User: What surface does this nanobody cover on its target, a metallo-beta-lactamase domain-containing protein from unclassified Acidobacteriota?

Target: MRLIPIPAAHTDGDTLIHFTRADAIMAGDFYRSTEYPNIDRNNGGSLKGMIDGLNAVIQLAGPATKIIPGHGDSADRTAVAAHRDMIVALRDKVAPLVRQGKTQEEVVAAKLTNEFDSKVTGATAMTGDRFVGQVYAELK

Starting nanobody: QVQLVESGGGLVQPRGSLRLSCAASGFTSSILAMSWYRQAPGKEREMVSTIVFEIDRTNYSDSVKGRFTISRDNAKNTVYLHMNSLKPEDTAVYYCNALSEGEYPWGQGTQVTVSS

Computed backbone of the complex, before any changes:
Amino acid sequence: MRLIPIPAAHTDGDTLIHFTRADAIMAGDFYRSTEYPNIDRNNGGSLKGMIDGLNAVIQLAGPATKIIPGHGDSADRTAVAAHRDMIVALRDKVAPLVRQGKTQEEVVAAKLTNEFDSKVTGATAMTGDRFVGQVYAELK
Amino acid sequence: QVQLVESGGGLVQPRGSLRLSCAASGFTSSILAMSWYRQAPGKEREMVSTIVFEIDRTNYSDSVKGRFTISRDNAKNTVYLHMNSLKPEDTAVYYCNALSEGEYPWGQGTQVTVSS
Repeated sequence: MRLIPIPAAHTDGDTLIHFTRADAIMAGDFYRSTEYPNIDRNNGGSLKGMIDGLNAVIQLAGPATKIIPGHGDSADRTAVAAHRDMIVALRDKVAPLVRQGKTQEEVVAAKLTNEFDSKVTGATAMTGDRFVGQVYAELK
Repeated sequence: QVQLVESGGGLVQPRGSLRLSCAASGFTSSILAMSWYRQAPGKEREMVSTIVFEIDRTNYSDSVKGRFTISRDNAKNTVYLHMNSLKPEDTAVYYCNALSEGEYPWGQGTQVTVSS
């Protein structure tokens, strides 16, 4: 069992746990397999740290590794990679709107998460809008 | 300060071979994994290969499986990417990345060009 700190992901104290013999990774709250992600910026979480944590999971996992999220059902490496890719895509859609001087309200109103709703188990407008707002706050 | 230095890039003919190296230095904790990524012009950076040190697990993207081999030299904190049967679509900047406790550094990259 190996404890791997992931600074400033969901919060500033996130840790993943790698069970090398059982071939499992406990990812904690920087990875959810249900709903849109939550970055707790008030407690030191960040978008960069969340992406770094997801990348660490993807690098450590093999094809059969069981990945246990902070919320939702267990997943495999392919699902974590798709989740990370969605987050990167949302970042890349928010970034130009920030550079254009759009407000947070304008960016959230663009509903950038709509194209992902069919792929996010338990997707809601509330968690999608929350996450886009958190991405905006980091990039501004 | 932690550093990753890539080397071994260059211009090569199709079906040729190259060996890339990535030397790691300045780490205060154990390196857990090292990876090669690549980025072609106009494309997103993509993972090519990873080696997980404790269990000696290697992973490859489907596009390179069977042609590329990742290996390491434990004594030198160095990983290699042996690239065989090179194709024009392998043309990219190749980046090294390391996972250690709380750090996720990148190298500056080395250009690989496979002539058409």

Model: It covers a target strand carrying R2, I4 and P5, a helix carrying D52, A56, Q59 and L60, the loop after that helix, and nearby T20 and D23. Numbering is sequential along each chain and follows no antibody scheme. Every structure and outcome here is a computed prediction, with nothing measured in a lab.

User: Would L32F/E101A hurt how this binder sticks to the target?

Model: No, it is predicted to help, and both swaps carry forward. In CDR1, the binder's F32 rests against target R2 and I4, as leucine does. In CDR3, A101 keeps glutamate's contact with target P5. Nearby, binder L99 now reaches target I4, and binder G102 forms a backbone-to-backbone hydrogen bond with P5. Removing a charged side chain may let CDR3 settle against this nonpolar stretch, though neither swap can take the credit alone.

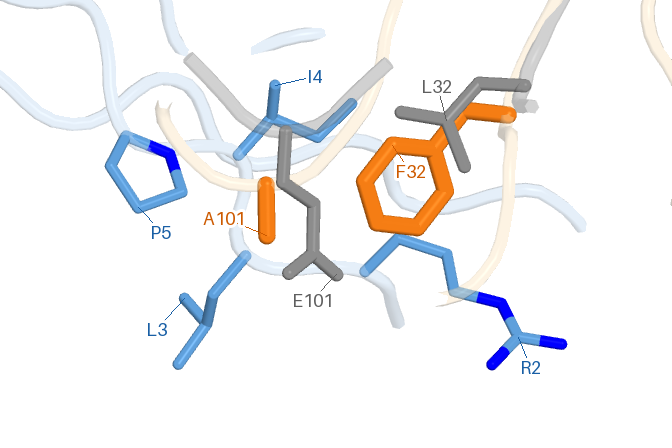
L32F/E101A beside target R2, I4 and P5, with old side chains gray, new ones orange and target residues blue. Each close-up shows one of several predicted models, with close polar atoms joined by dashes; the text goes by what most predictions agree on, which may be fewer bonds.

User: Does the F32V design retain less predicted affinity than the best design so far?

Model: No, it is expected to retain about the same, so F32 stays. Valine touches target R2 and I4 just as phenylalanine does, which suggests that a smaller nonpolar side chain is enough here.

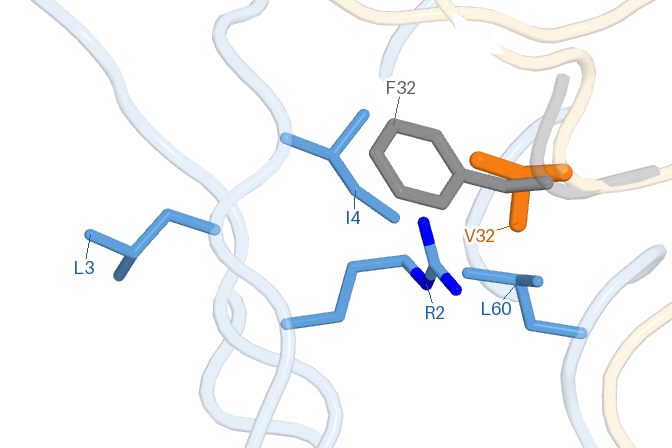
F32V beside target R2, L3, I4 and L60.

User: Would N97E hurt the binder's grip?

Model: Yes, it is predicted to weaken binding greatly, and it is dropped. The binder's N97, in CDR3, hydrogen bonds to target Q59. With glutamate, the binder has no reliable placement. A longer, charged side chain may be hard to accommodate against the helix, where it would have to shed water.

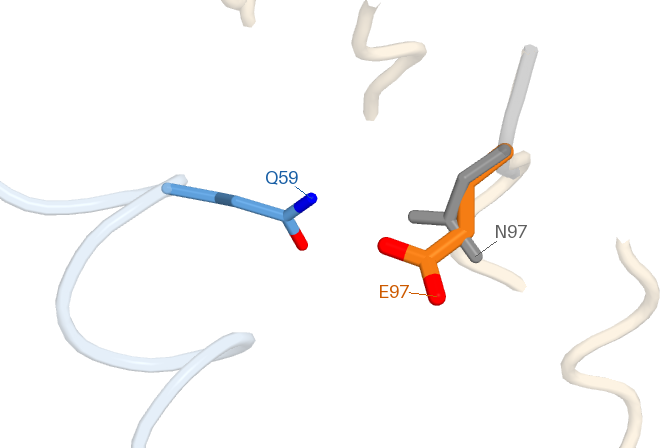
N97E laid onto the earlier design's pose, beside target Q59.

User: Would F32I/S35D/S100Y hurt how the binder sticks?

Model: Yes, it is predicted to hurt badly, and none of it is kept. Beforehand, binder F32 meets target R2 and I4, S35 hydrogen bonds to target Q59, and S100 grazes I4. Afterward, the pose is too uncertain to read. A charge near Q59 or a bulky ring near I4 could be responsible, but the three effects cannot be separated.

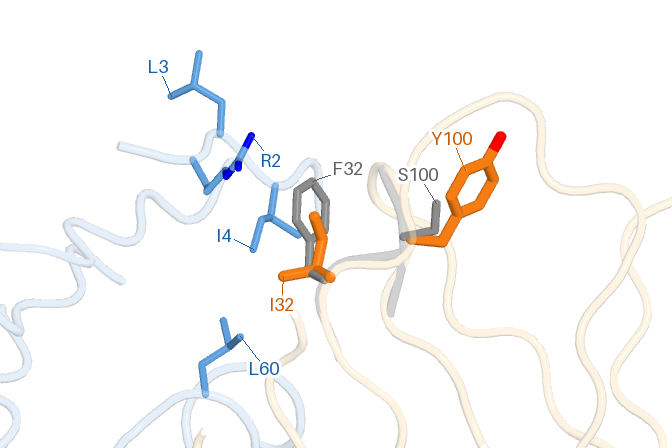
F32I and S100Y laid onto the earlier design's pose, beside target R2, I4 and L60.

User: Does N59I leave less predicted affinity than the best design so far?

Model: No, computed affinity is about the same, and N59 stays. This binder CDR2 asparagine hydrogen bonds to the backbone of target Q59 and A61. An isoleucine side chain cannot do that, and the binder adopts a different pose in which I59 only brushes target I17. The tie therefore doesn't show that those bonds are dispensable in the original pose.

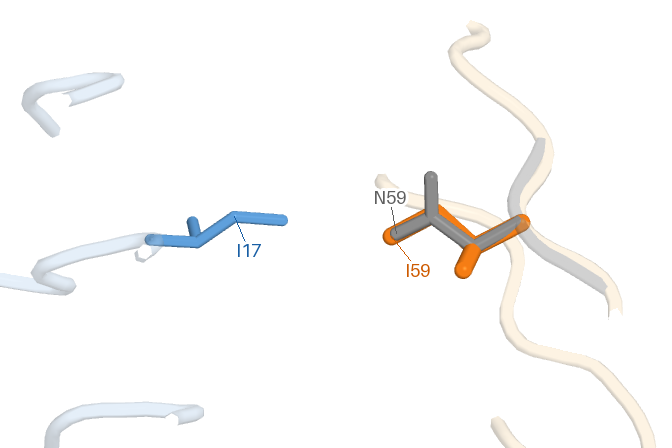
N59I beside target I17, with the old binder laid onto the new pose.

User: Would E54L loosen the binder's grip?

Model: Yes, modelled binding is far weaker, so E54 stays. This binder CDR2 glutamate lies against target R2 and T20, forming a salt bridge with the first and a hydrogen bond with the second. Leucine can form neither, and no dependable pose emerges. The arginine probably favors an acidic partner.

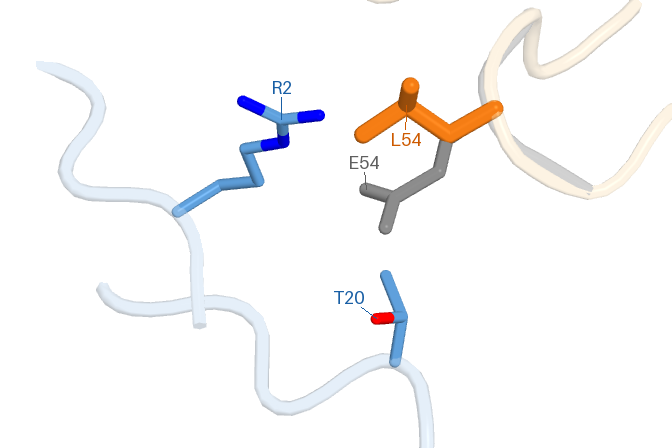
E54L laid onto the earlier design's pose, beside target R2 and T20.

User: Would Y104F hurt how the binder sticks?

Model: No, it is expected to help, and it joins the best design so far. The binder's Y104, in CDR3, contacts target D52, N55 and Q59 and hydrogen bonds to Q59. Without the hydroxyl, F104 sits against target I6 and D52, while binder S35 also loses its bond to Q59. A nonpolar ring may suit I6, but the contacts don't fully explain a gain that comes with lost hydrogen bonds.

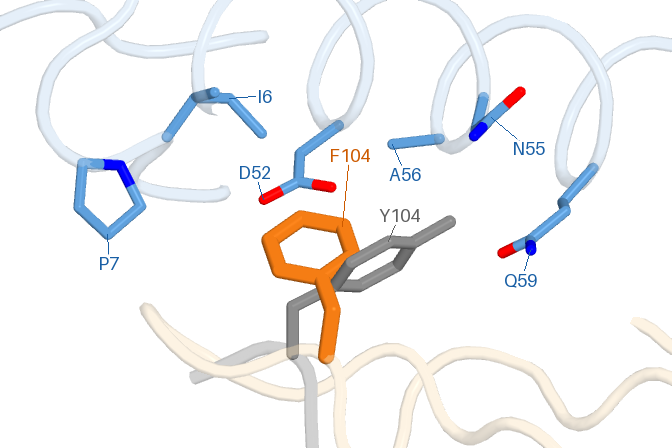
Y104F beside target I6, D52, N55 and Q59.

User: Does S35G/V52W/L99Q retain less predicted affinity than that design?

Model: Yes, it is predicted to retain far less, and it is set aside. Before the swaps, binder S35 skims target Q59, V52 leans on target L60, and L99 fits against target I4, A56 and L60. The new design cannot be placed with confidence. Tryptophan may crowd L60, and glutamine may be too polar for that hydrophobic patch, but no single swap is isolated.

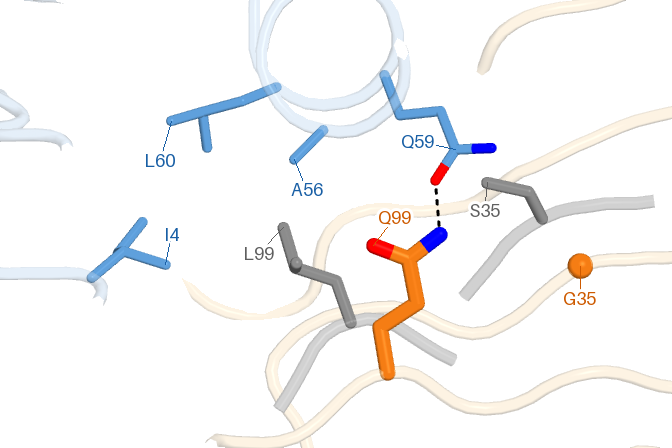
L99Q and S35G beside target I4, A56, Q59 and L60.

User: Would V52Y/N59S hurt the grip?

Model: Yes, predicted binding weakens sharply, and neither swap is kept. Binder V52 touches target L60 and binder N59 bonds to the backbone of target Q59 and A61, whereas the new design has no trustworthy pose. Both designs with a large aromatic at binder position 52 fare poorly. That hints at limited room, although each includes other swaps.

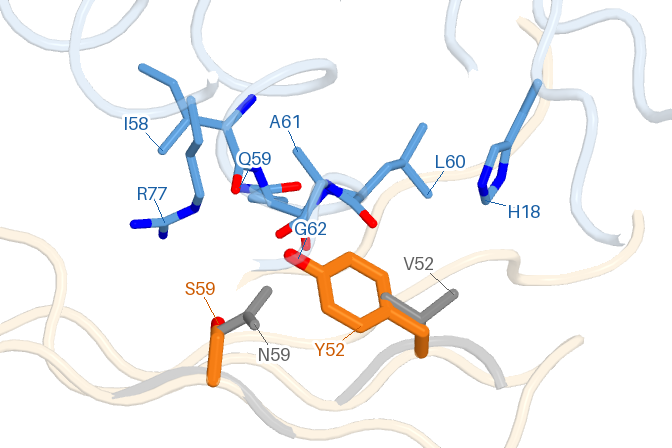
V52Y/N59S laid onto the earlier design's pose, beside target Q59, L60, A61 and G62.

User: Would E54D/T58K hurt how the binder sticks?

Model: No, the prediction shows no real effect, and the best design so far stands. The binder's shorter D54 keeps the salt bridge to target R2 but gives up glutamate's contact with target T20. Binder position 58 makes no consistent contact as either threonine or lysine.

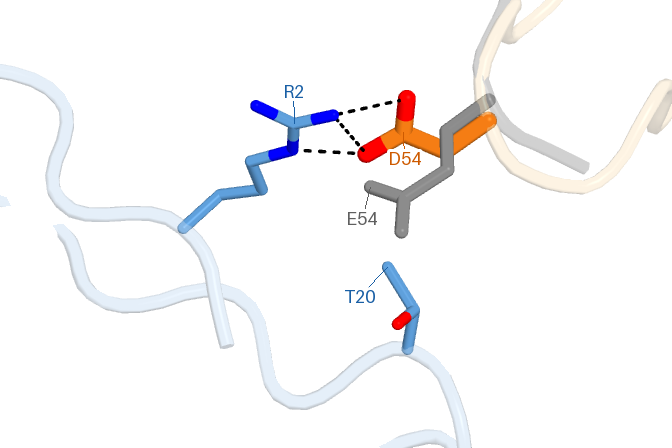
E54D beside target R2 and T20.

User: Does R57N retain less predicted affinity than the best design so far?

Model: Yes, computed affinity is much lower, so R57 stays. This binder CDR2 arginine forms a salt bridge with target D23, hydrogen bonds to target T65 and the L60 backbone, and lies against G62. With asparagine, the binder's placement becomes uncertain. A short, neutral side chain probably lacks the reach and charge to link those sites.

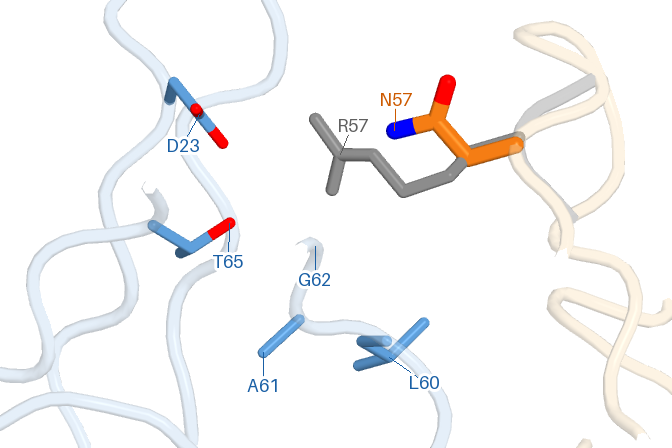
R57N beside target D23, L60, G62 and T65.

User: Would E54D alone hurt the grip?

Model: No, binding is expected to hold steady, and the swap is not adopted here. Binder D54 lies against target R2 and preserves the salt bridge, again without touching target T20. Set beside E54L, this suggests that the negative charge matters more than side chain length.

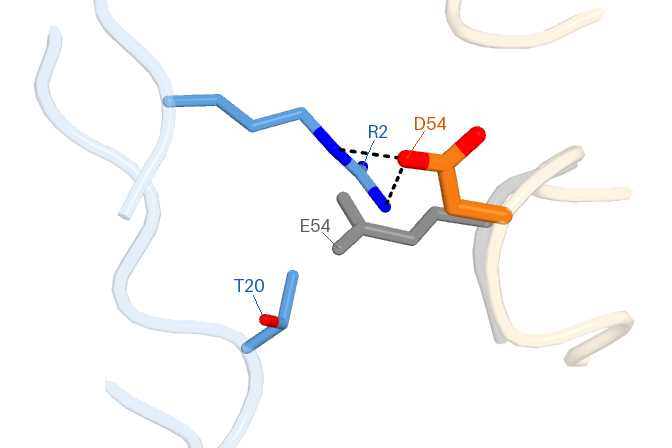
E54D with target R2 and T20.

User: Would T50Y/L99T/G102E hurt how the binder sticks?

Model: Yes, it is predicted to hurt a great deal, and all three are dropped. Beforehand, binder T50 meets target Q59, L99 covers target I4, A56 and L60, and G102 bonds to the backbone of target P5. No reliable pose remains afterward. Tyrosine could crowd the helix, threonine could underfill the patch, or losing glycine could strain the loop.

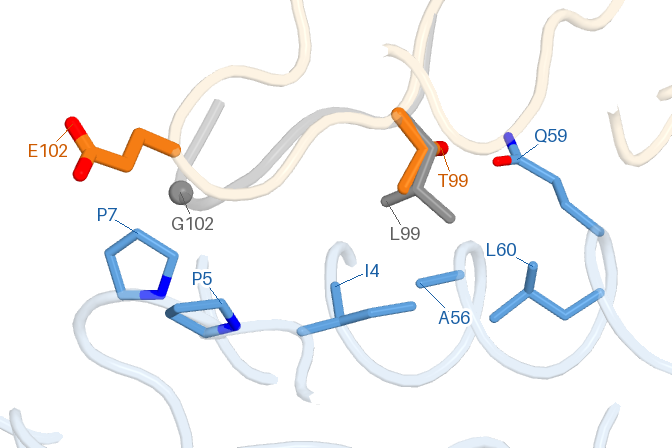
L99T and G102E laid onto the earlier design's pose, beside target I4, P5, A56 and L60.

User: Does L99I retain less predicted affinity than the best design so far?

Model: Yes, it is modelled to retain less, so L99 stays. Binder I99 still meets target I4, A56 and L60 and adds target Q59, which also gains a hydrogen bond from binder S35 and a contact with binder Y37. These added contacts don't explain the decline. Isoleucine branches closer to the backbone and may fit less comfortably.

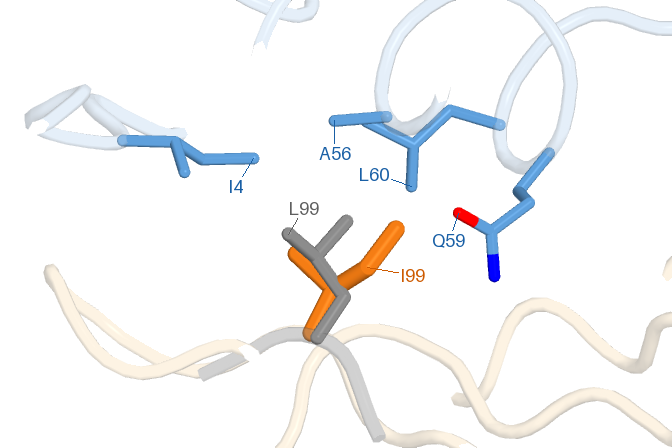
L99I beside target I4, A56, Q59 and L60.

User: Would E54D/D56G/S100A hurt the grip?

Model: No, it is predicted to improve it, and all three swaps carry forward. Binder D54 keeps the salt bridge to target R2 and loses target T20. Binder position 56 has no lasting contact either way, and position 100 shifts from grazing target I4 to grazing P5. Elsewhere, binder S35 regains its bond to target Q59, and F104 trades target I6 for N55 and Q59. Since E54D alone changes little, the gain probably involves D56G, S100A or the combination, perhaps through loop shape.

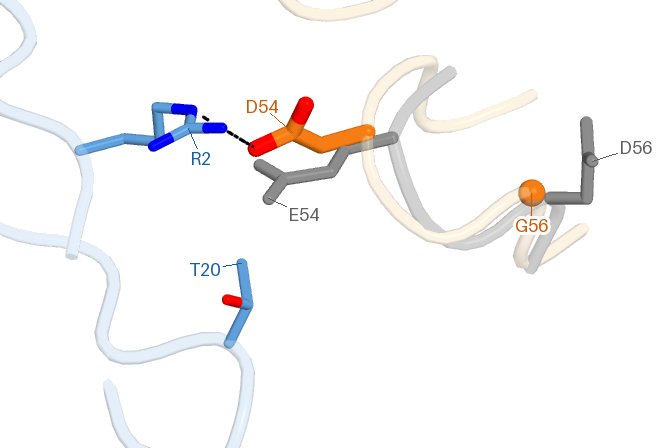
E54D and D56G beside target R2 and T20.

User: Would R57T/L99M hurt how the binder sticks?

Model: Yes, the predicted loss is large, and neither swap is kept. Binder R57 engages target D23, G62 and the L60 backbone, while L99 covers target I4, A56 and L60. With the swaps, there is no dependable pose. Given R57N, losing arginine could be enough to explain this, so methionine's own effect is unknown.

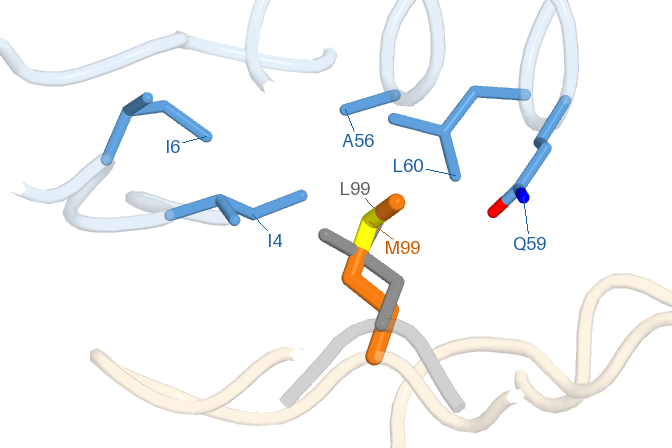
L99M laid onto the earlier design's pose, beside target I4, A56 and L60.

User: Which design is best overall?

Model: The one carrying L32F/E54D/D56G/S100A/E101A/Y104F. It is predicted to bind far better than the starting nanobody, with a confidently modelled interface.

Final nanobody: QVQLVESGGGLVQPRGSLRLSCAASGFTSSIFAMSWYRQAPGKEREMVSTIVFDIGRTNYSDSVKGRFTISRDNAKNTVYLHMNSLKPEDTAVYYCNALAAGEFPWGQGTQVTVSS

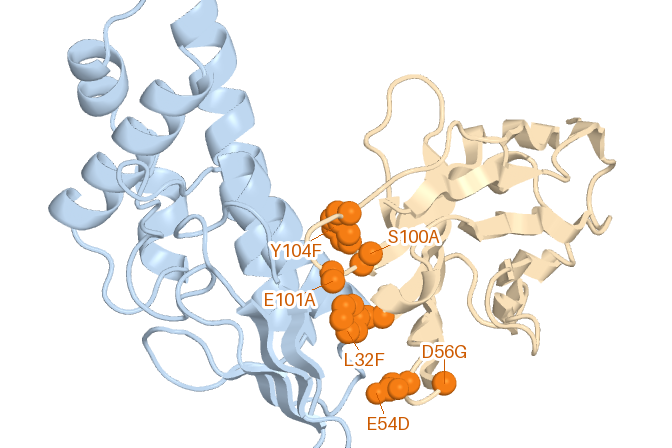
The whole final complex, with the target pale blue, the binder pale orange and side chains that differ from the start as orange spheres.

User: What does this target want from a binder?

Model: The predictions favor a hydrophobic center supported by matched charges. Binder position 99 covers target I4, A56 and L60, with leucine preferred over isoleucine. Position 57 favors arginine facing target D23, and position 54 accepts either glutamate or aspartate facing target R2. Phenylalanine or valine serves at binder position 32, and phenylalanine is preferred over tyrosine at 104.

In the favored design, the binder's neutral polar S35, Y37 and N97 hydrogen bond to target Q59, while binder N59 and G102 bond to the target's backbone. Small residues at binder positions 56, 100 and 101 accompany gains, though only in combined swaps.

The predictions argue against removing the charge at binder position 54 or 57, or putting glutamate at 97. Less certainly, because these swaps come in groups, they also disfavor aspartate at 35 and bulky aromatics at 50, 52 or 100.